# Reading an antibody interface on V-type sodium ATP synthase subunit F

An arginine on a helix of the target, subunit F of the V-type sodium ATP synthase from Bacillota, meets both chains of the starting antibody Fv. Beside it lie alanines, an isoleucine, a phenylalanine and several charged side chains.

Target sequence: MKSVIISADNVTNLGMRLAGITGFVAKNEAEMRRAFKAATIDDTLGVVIITEEVFNTIKDEVTKHKDKGKKPLVVTIPGRKGLEDKDFLMKYIKGSIGIKVD

Starting Fv: VH: EVQLVESGGGLVQPGGSLRLSCAASGFTFSDYTMHWVRQAPGKGLEWVASIRVSDGGTSYADSVKGRFTISADTSKNTAYLQMNSLRAEDTAVYYCARLLDERYDDDEYIFGFDYWGQGTLVTVSS VL: DIQMTQSPSSLSASVGDRVTITCRASQSIIILLAWYQQKPGKAPKLLIYSASNLASGVPSRFSGSRSGTDFTLTISSLQPEDFATYYCQQFWYPFTFGQGTKVEIK

Co-folded model of the target and the binder:
Amino acid sequence: MKSVIISADNVTNLGMRLAGITGFVAKNEAEMRRAFKAATIDDTLGVVIITEEVFNTIKDEVTKHKDKGKKPLVVTIPGRKGLEDKDFLMKYIKGSIGIKVD
Amino acid sequence: EVQLVESGGGLVQPGGSLRLSCAASGFTFSDYTMHWVRQAPGKGLEWVASIRVSDGGTSYADSVKGRFTISADTSKNTAYLQMNSLRAEDTAVYYCARLLDERYDDDEYIFGFDYWGQGTLVTVSS
Amino acid sequence: DIQMTQSPSSLSASVGDRVTITCRASQSIIILLAWYQQKPGKAPKLLIYSASNLASGVPSRFSGSRSGTDFTLTISSLQPEDFATYYCQQFWYPFTFGQGTKVEIK
Repeated sequence: MKSVIISADNVTNLGMRLAGITGFVAKNEAEMRRAFKAATIDDTLGVVIITEEVFNTIKDEVTKHKDKGKKPLVVTIPGRKGLEDKDFLMKYIKGSIGIKVD
Repeated sequence: EVQLVESGGGLVQPGGSLRLSCAASGFTFSDYTMHWVRQAPGKGLEWVASIRVSDGGTSYADSVKGRFTISADTSKNTAYLQMNSLRAEDTAVYYCARLLDERYDDDEYIFGFDYWGQGTLVTVSS
Repeated sequence: DIQMTQSPSSLSASVGDRVTITCRASQSIIILLAWYQQKPGKAPKLLIYSASNLASGVPSRFSGSRSGTDFTLTISSLQPEDFATYYCQQFWYPFTFGQGTKVEIK
């Protein structure tokens, strides 16, 4: 199962890359919507990770996708937490998608 | 039938101006972003500018910023490229192309320019 | 800005050959890539959209694939009408094209 992260800043993206998650930096609403749409139609992805800043910007598109109940699953992370502690972040993601942590 | 028809090309001296038009038909113009792509003789393709028809949002390649202006007139289903301060390196065939606005709610969204015009030649020479 | 490195710049091939052309993106672009065919004096024609989907009316011998940031256009059995220049294009900002690959008859 492949994952990507969409974030508004390079530091969050770099932190996820060091944890082995491919990242995509989107600097404005148009880029965020394009990245999210591309991720939702990429059939190789199981999980798309977005930061709170991205979620708040494109909430309508994210909610619409979640209401469909289709792959990929979308997980929203706190930007600061995703930046600072990759073990916390992986536990948070696993908890958000219903996979037991340990 | 989707059609894009460019016009307005010609011969112009350096420092001059031209306005290109891209007349669109066969689709809902306001659902799209419109793009200009140029190709210098014997060279590759270069993206120049885009406009989101619905809200007028624009973007430009660094090579043309401050000199070129893209616009759209929804009453005429036409996009324009105003080219000022033309230089020899602006000599190219100019194509227009369309891309569905990504705010369009379609699970089958196409990332690709599916229709292009035939191109119009701009020659900048003294 | 995203750089698209397209290779090779040209190749010679015979009718019936399998041809592959590669574009490498300087960063992840997910599926934000298209492939075009262009013949002399004509506008580009969309072959592959969203990295791997065949455009309407394009023969099934054309295919697109992705591995990470490497994108590949494959022509499974080259036909006489396939001698042309091929371009990739990324759809991130700015929308840059690869340098092109000229496919010539051997």

All structures and outcomes here are computed rather than measured, so real binding may differ.

Numbering is sequential along each chain. Antibody residues are marked heavy-chain or light-chain; unmarked residues, such as that arginine, R34, are the target's. Each variant is built on and compared with the template, the best design so far.

## Heavy-chain F111→S and light-chain I30→V

Problem: Describe how this variant is predicted to bind compared with the template.

Solution: Far more weakly, and it cannot be placed reliably. In the template, heavy-chain F111 (CDR-H3) rests on R34, K37, A38 and I41, while light-chain I30 (CDR-L1) covers F24, A38, A39 and D42. Both substitutions remove nonpolar surface, and either could be responsible.

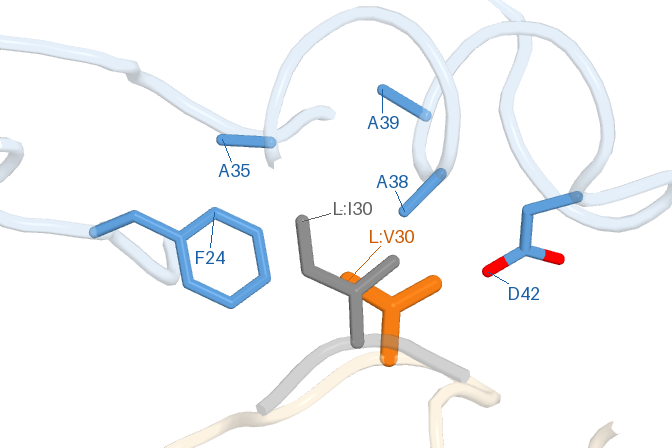
Light-chain I30→V near F24, A38, A39 and D42, with the old side chain gray, the new one orange and target residues blue. The close-ups each come from a single predicted structure, whose polar contacts are dashed; the text counts only contacts that most of the models share.

## Light-chain I31→T

Problem: Does this variant retain less predicted affinity than the template?

Solution: Yes, it retains less. This CDR-L1 isoleucine lies against A38, I41 and D42, whereas threonine reaches only D42. CDR-H3 also shifts, trading a salt bridge with R34 for one with K37. A smaller, polar side chain probably covers the nonpolar helix face poorly.

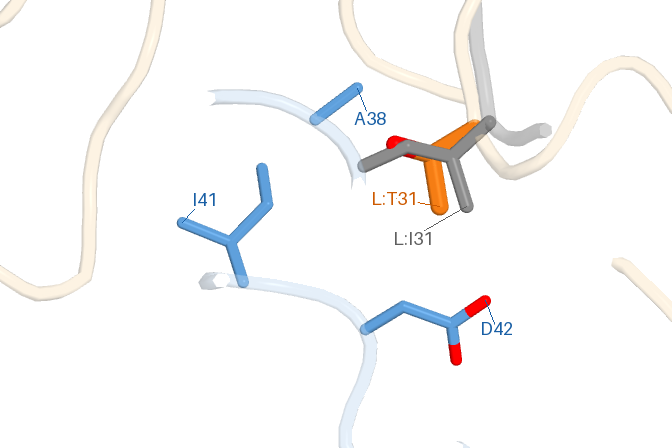
Light-chain I31→T beside A38, I41 and D42.

## Light-chain I30→R

Problem: What does this substitution do to predicted affinity?

Solution: It lowers it sharply, and no dependable pose emerges. Although D42 offers an opposite charge, the isoleucine also sits on F24, A38 and A39, a nonpolar patch that likely cannot accommodate a long, charged side chain.

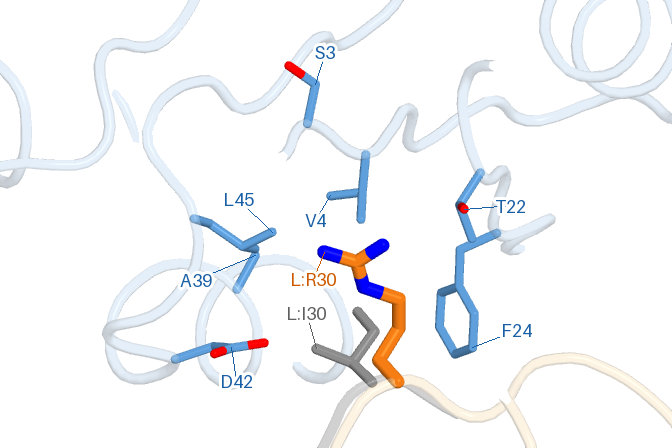
Light-chain I30→R laid onto the earlier design's pose, near F24, A39 and D42.

## Light-chain F91→N

Problem: What does this substitution do to the modelled strength of the complex?

Solution: It strengthens it, and the variant becomes the template. The CDR-L3 phenylalanine has a backbone hydrogen bond to R34, while asparagine only grazes that residue. Light-chain I30 also loses touch with A38. These contacts do not explain the gain.

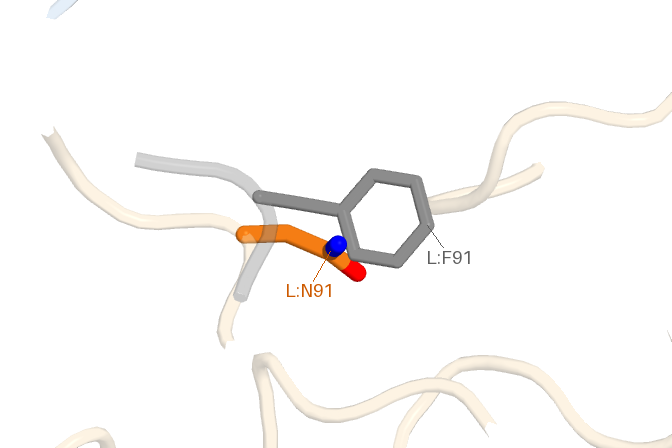
Light-chain F91→N, with no target residue close enough to be drawn.

## Heavy-chain D105→E and light-chain F95→Y

Problem: Are these substitutions predicted to disrupt association with the target?

Solution: No, association is about the same, and the template stays. Glutamate preserves the aspartate's salt bridge from CDR-H3 to K64. Tyrosine in CDR-L3 still leans on R34 and adds a hydrogen bond to it, without a net benefit for the pair.

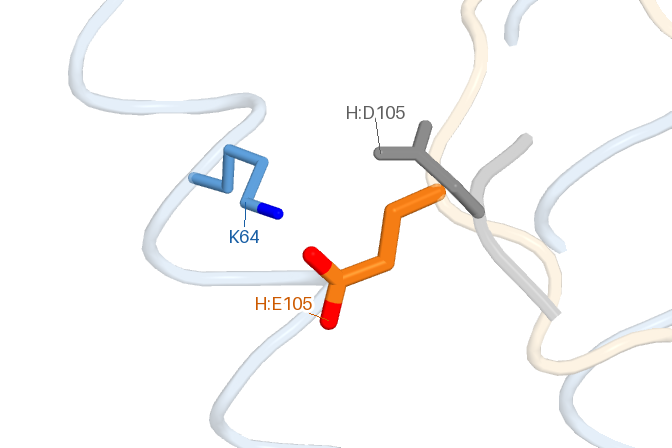
Heavy-chain D105→E beside K64.

## Heavy-chain F111→L

Problem: Compare this variant with the template: which is expected to bind more tightly?

Solution: The template. Phenylalanine spans R34, K37, A38 and I41, but leucine merely brushes A38 and I41. Being nonpolar seems insufficient here: a flat ring can also lie along the hydrocarbon stems of arginine and lysine.

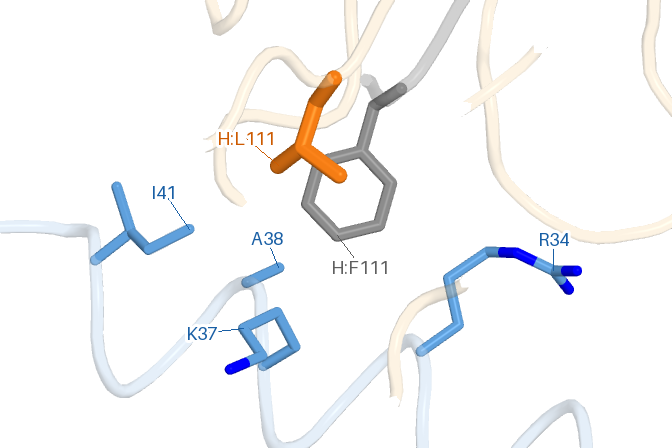
Heavy-chain F111→L among R34, K37, A38 and I41.

## Heavy-chain E102→V and light-chain F95→Y

Problem: Describe how this variant is predicted to bind compared with the template.

Solution: Far more tightly, so both substitutions enter the template. The CDR-H3 glutamate touches R33 and forms a salt bridge with R34; valine gives these up but still sits against R34. The tyrosine makes less contact with R34 than phenylalanine does. Elsewhere, heavy-chain R52 reaches A30 and light-chain L32 moves from R34 to F24.

Neither substitution is tested alone, but the pair shows that this salt bridge is dispensable. It may not repay the cost of stripping water from two charges.

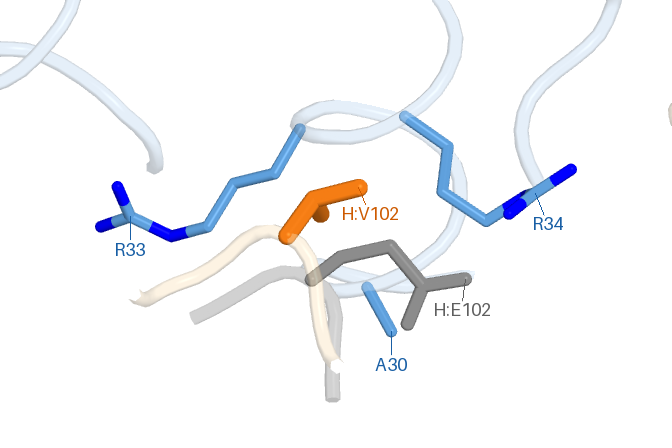
Heavy-chain E102→V near A30, R33 and R34.

## Heavy-chain V102→P and light-chain Y95→G

Problem: Does this variant retain less predicted affinity than the template?

Solution: Yes, much less. Proline touches R33 as well as R34, but glycine loses the tyrosine's faint hold on the target. Light-chain I31 leaves A38, and a hydrogen bond that the template's light-chain N91 makes to R34 disappears. Proline restricts a backbone and glycine loosens it, so either may distort its loop.

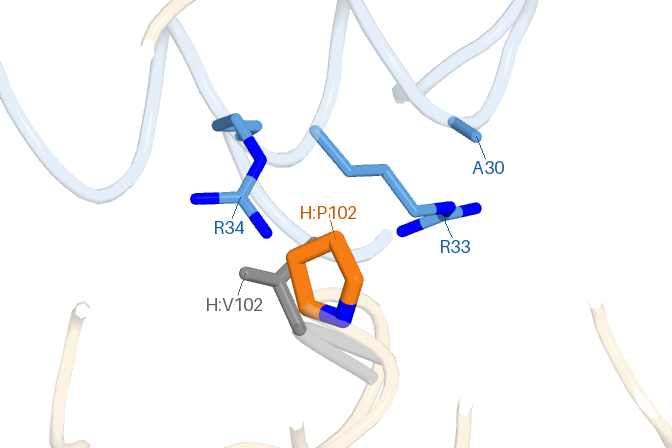
Heavy-chain V102→P near A30, R33 and R34.

## Heavy-chain R103→K and light-chain I30→M

Problem: What do these substitutions do to predicted affinity?

Solution: They lower it. Lysine loses the arginine's glancing contact from CDR-H3 to R33. Methionine keeps F24, A38 and A39 and extends to V4, D42 and L45. Wider contact evidently does not guarantee improvement, though the loss cannot be assigned to either substitution.

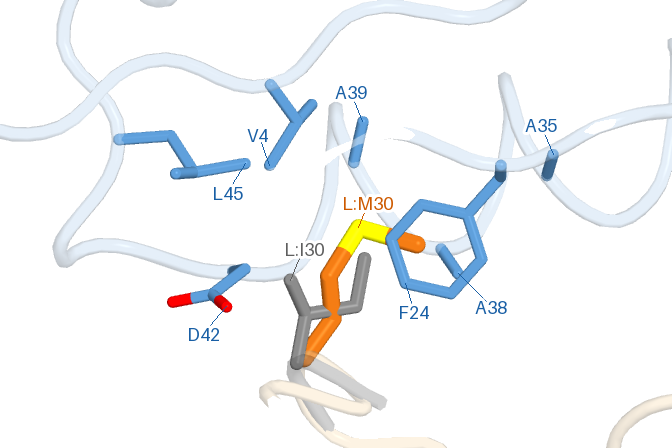
Light-chain I30→M among V4, F24, A38, A39, D42 and L45.

## Light-chain I31→N and Y93→W

Problem: What do these substitutions do to the modelled strength of the complex?

Solution: They weaken it greatly. Asparagine keeps D42 but abandons A38 and I41, as threonine does. In CDR-L3, tryptophan skims E31 and R34, where tyrosine has no stable contact. The framework residue light-chain R66 also loses its hydrogen bond to T44. Lost nonpolar cover is plausible, but the bulkier ring could contribute.

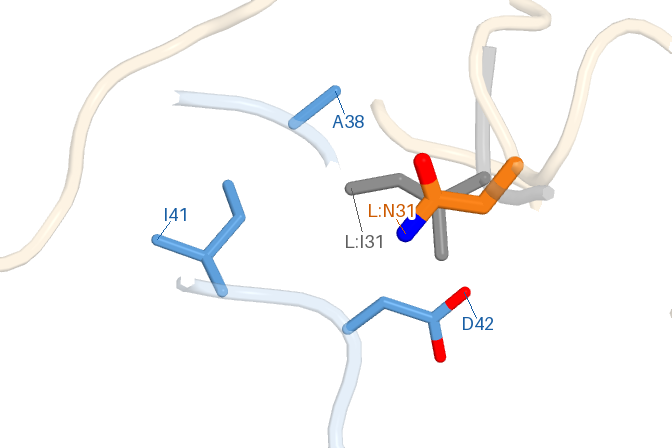
Light-chain I31→N beside A38, I41 and D42.

## Heavy-chain V102→A and light-chain I31→N

Problem: Are these substitutions predicted to disrupt association with the target?

Solution: Yes, severely. Alanine touches R33 instead of R34, while asparagine loses I41 and only just reaches A38 and D42. Light-chain L32 leaves F24, and the hydrogen bond to T44 goes again. Both substitutions strip away branched hydrocarbon, which may loosen the fit along the helix.

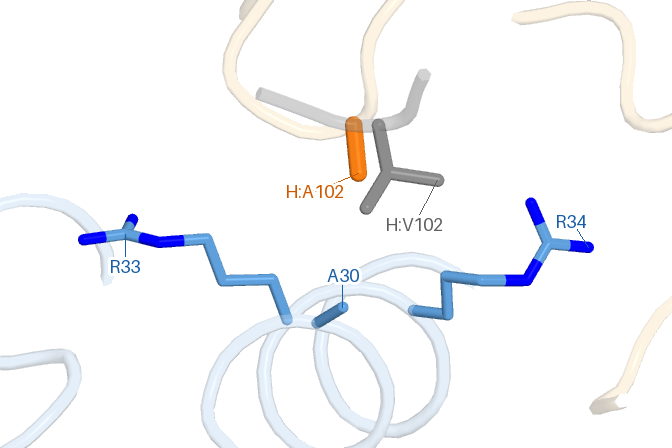
Heavy-chain V102→A near A30, R33 and R34.

## Heavy-chain F111→W

Problem: Compare this variant with the template: which is expected to bind more tightly?

Solution: The template, by a wide margin. Tryptophan meets the same R34, K37 and A38, but other contacts open up: heavy-chain R52 with A30, heavy-chain D105 with K64 and light-chain L32 with F24. The larger ring may push its surroundings out of position.

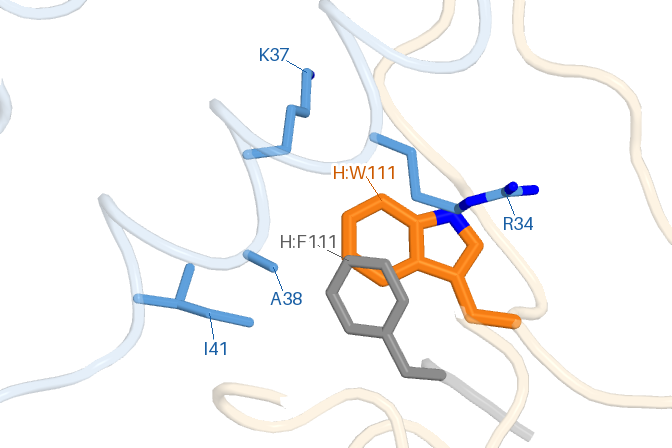
Heavy-chain F111→W among R34, K37, A38 and I41.

## Light-chain S28→R and Y95→F

Problem: Describe how this variant is predicted to bind compared with the template.

Solution: More tightly, and it becomes the template. Serine in CDR-L1 hardly reaches T22 and F24. Arginine lies against V4 and T22 and hydrogen-bonds to the T22 side chain and the backbones of S3 and T22, a setting that suits a long hydrogen-bond donor.

The restored phenylalanine sits more fully on R34. Heavy-chain L99 now touches R34, heavy-chain Y109 hydrogen-bonds to it, and heavy-chain R103 forms a salt bridge with E29. The gain belongs to the pair.

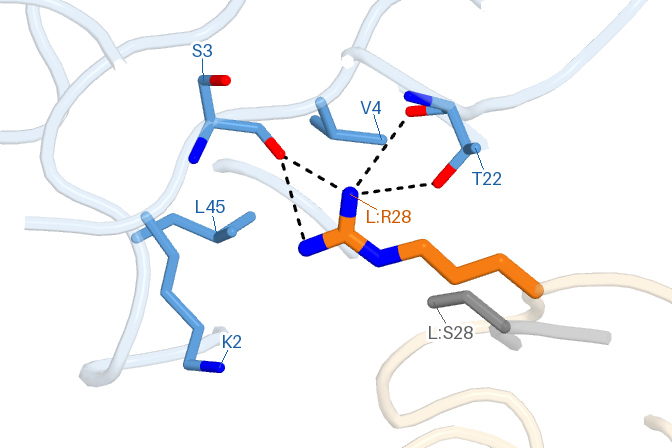
Light-chain S28→R near S3, V4 and T22.

## Heavy-chain Y104→D and light-chain I31→N

Problem: Does this variant retain less predicted affinity than the template?

Solution: Yes, far less. Aspartate makes a backbone hydrogen bond to K37, which the CDR-H3 tyrosine scarcely touches. Asparagine again loses I41 and most contact with A38 and D42, and light-chain R28 lets go of S3. Light-chain I31→N never appears alone, but its poor showing with different partners agrees with the threonine result.

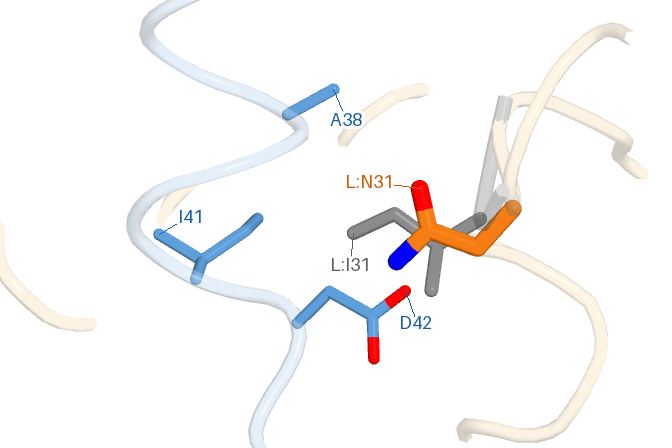
Light-chain I31→N beside A38, I41 and D42.

## Heavy-chain F111→Q

Problem: What does this substitution do to predicted affinity?

Solution: It lowers it. The ring's contacts with R34, K37 and A38 shrink to a light touch on R34. That arginine also loses heavy-chain L99 and its hydrogen bonds with heavy-chain Y109 and light-chain N91. Together with leucine and tryptophan, glutamine suggests that the position needs phenylalanine's particular size and shape.

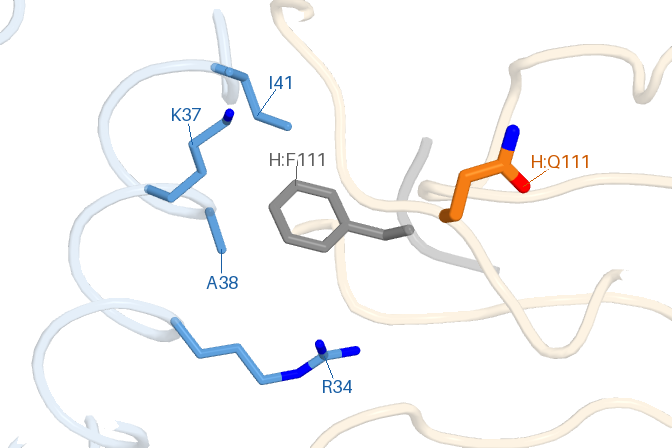
Heavy-chain F111→Q among R34, K37, A38 and I41.

## Heavy-chain G112→F

Problem: What does this substitution do to the modelled strength of the complex?

Solution: It weakens it greatly. Neither residue makes lasting contact with the target, yet heavy-chain L99, V102 and Y109 all lose R34. The effect is probably indirect: glycine may allow a CDR-H3 shape that a bulky ring prevents.

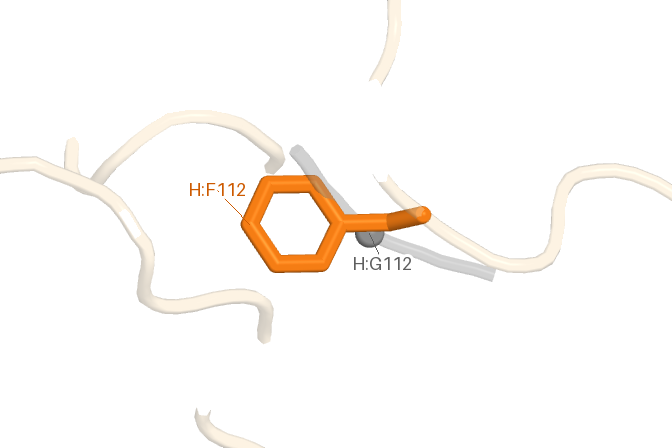
Heavy-chain G112→F, with no target residue close enough to be drawn.

## Heavy-chain L100→E and light-chain N91→F

Problem: Are these substitutions predicted to disrupt association with the target?

Solution: No, association is roughly unchanged, and the template stays. Glutamate loses the CDR-H3 leucine's marginal contact with R34. Phenylalanine drops the asparagine's hydrogen bonds to R34, and heavy-chain L99 and Y109 lose that residue too. The contacts do not explain the even result; the substitutions may offset each other, or asparagine may matter less in this template.

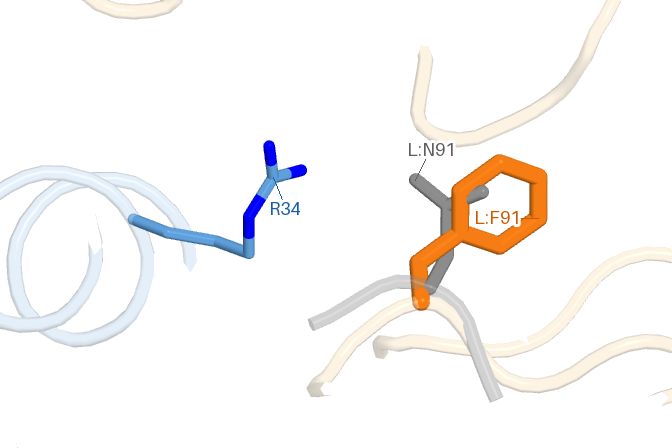
Light-chain N91→F beside R34.

## Heavy-chain Y109→N and light-chain W92→A

Problem: Compare this variant with the template: which is expected to bind more tightly?

Solution: The template. The CDR-L3 tryptophan spreads over F24, V25, A26, E31, R34 and A35 and hydrogen-bonds to the E31 backbone; alanine keeps only F24. Asparagine in CDR-H3 touches K37 but lacks the tyrosine's hydrogen bond to R34. Losing the broad ring looks costly, although the two effects cannot be separated.

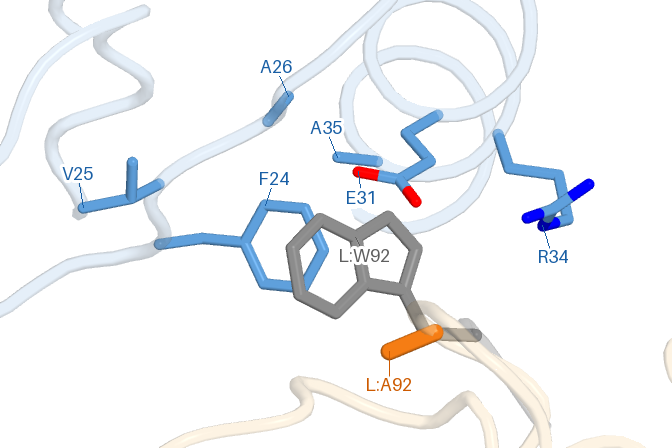
Light-chain W92→A among F24, V25, A26, E31, R34 and A35.

## The resulting design

The best design overall is the template established by light-chain S28→R and Y95→F. It differs from the start by heavy-chain E102→V and light-chain S28→R and F91→N, with light-chain position 95 back at phenylalanine. It is predicted to bind far better than the start, with a confidently modelled interface.

Final Fv: VH: EVQLVESGGGLVQPGGSLRLSCAASGFTFSDYTMHWVRQAPGKGLEWVASIRVSDGGTSYADSVKGRFTISADTSKNTAYLQMNSLRAEDTAVYYCARLLDVRYDDDEYIFGFDYWGQGTLVTVSS VL: DIQMTQSPSSLSASVGDRVTITCRASQRIIILLAWYQQKPGKAPKLLIYSASNLASGVPSRFSGSRSGTDFTLTISSLQPEDFATYYCQQNWYPFTFGQGTKVEIK

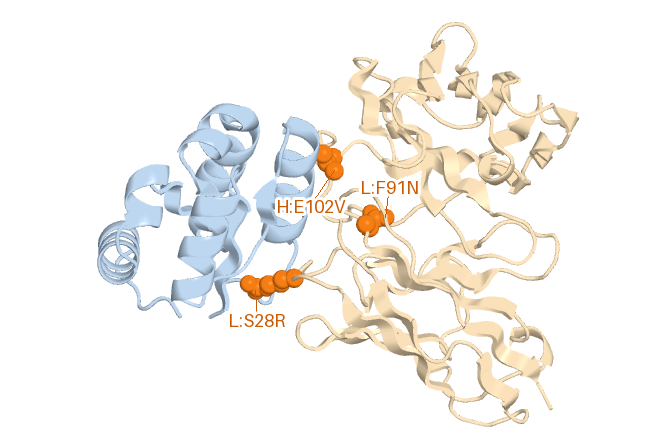
The whole final complex, with the target pale blue, the binder pale orange and side chains that differ from the start as orange spheres.

## What the target wants from a binder

The predictions favor a close, largely nonpolar fit along the helix from R34 to I41 and over neighboring F24. The clearest preferences are phenylalanine at heavy-chain 111 and isoleucine at light-chain 31. Isoleucine at light-chain 30 and tryptophan at light-chain 92 extend this cover, though much of their support comes from paired substitutions.

Around R34, the favored design uses uncharged partners: valine at heavy-chain 102, phenylalanine at light-chain 95, and hydrogen bonds from heavy-chain Y109 and light-chain N91, which may be dispensable. Its charges sit toward the rim, where light-chain R28 meets S3 and T22, light-chain R66 pairs with D42, and heavy-chain R103 and D105 pair with E29 and K68.

The predictions argue against arginine at light-chain 30, small polar residues at light-chain 31, smaller or larger side chains at heavy-chain 111, and bulk in place of heavy-chain G112. On this modelled surface, an extra contact or salt bridge is no assurance of a better design.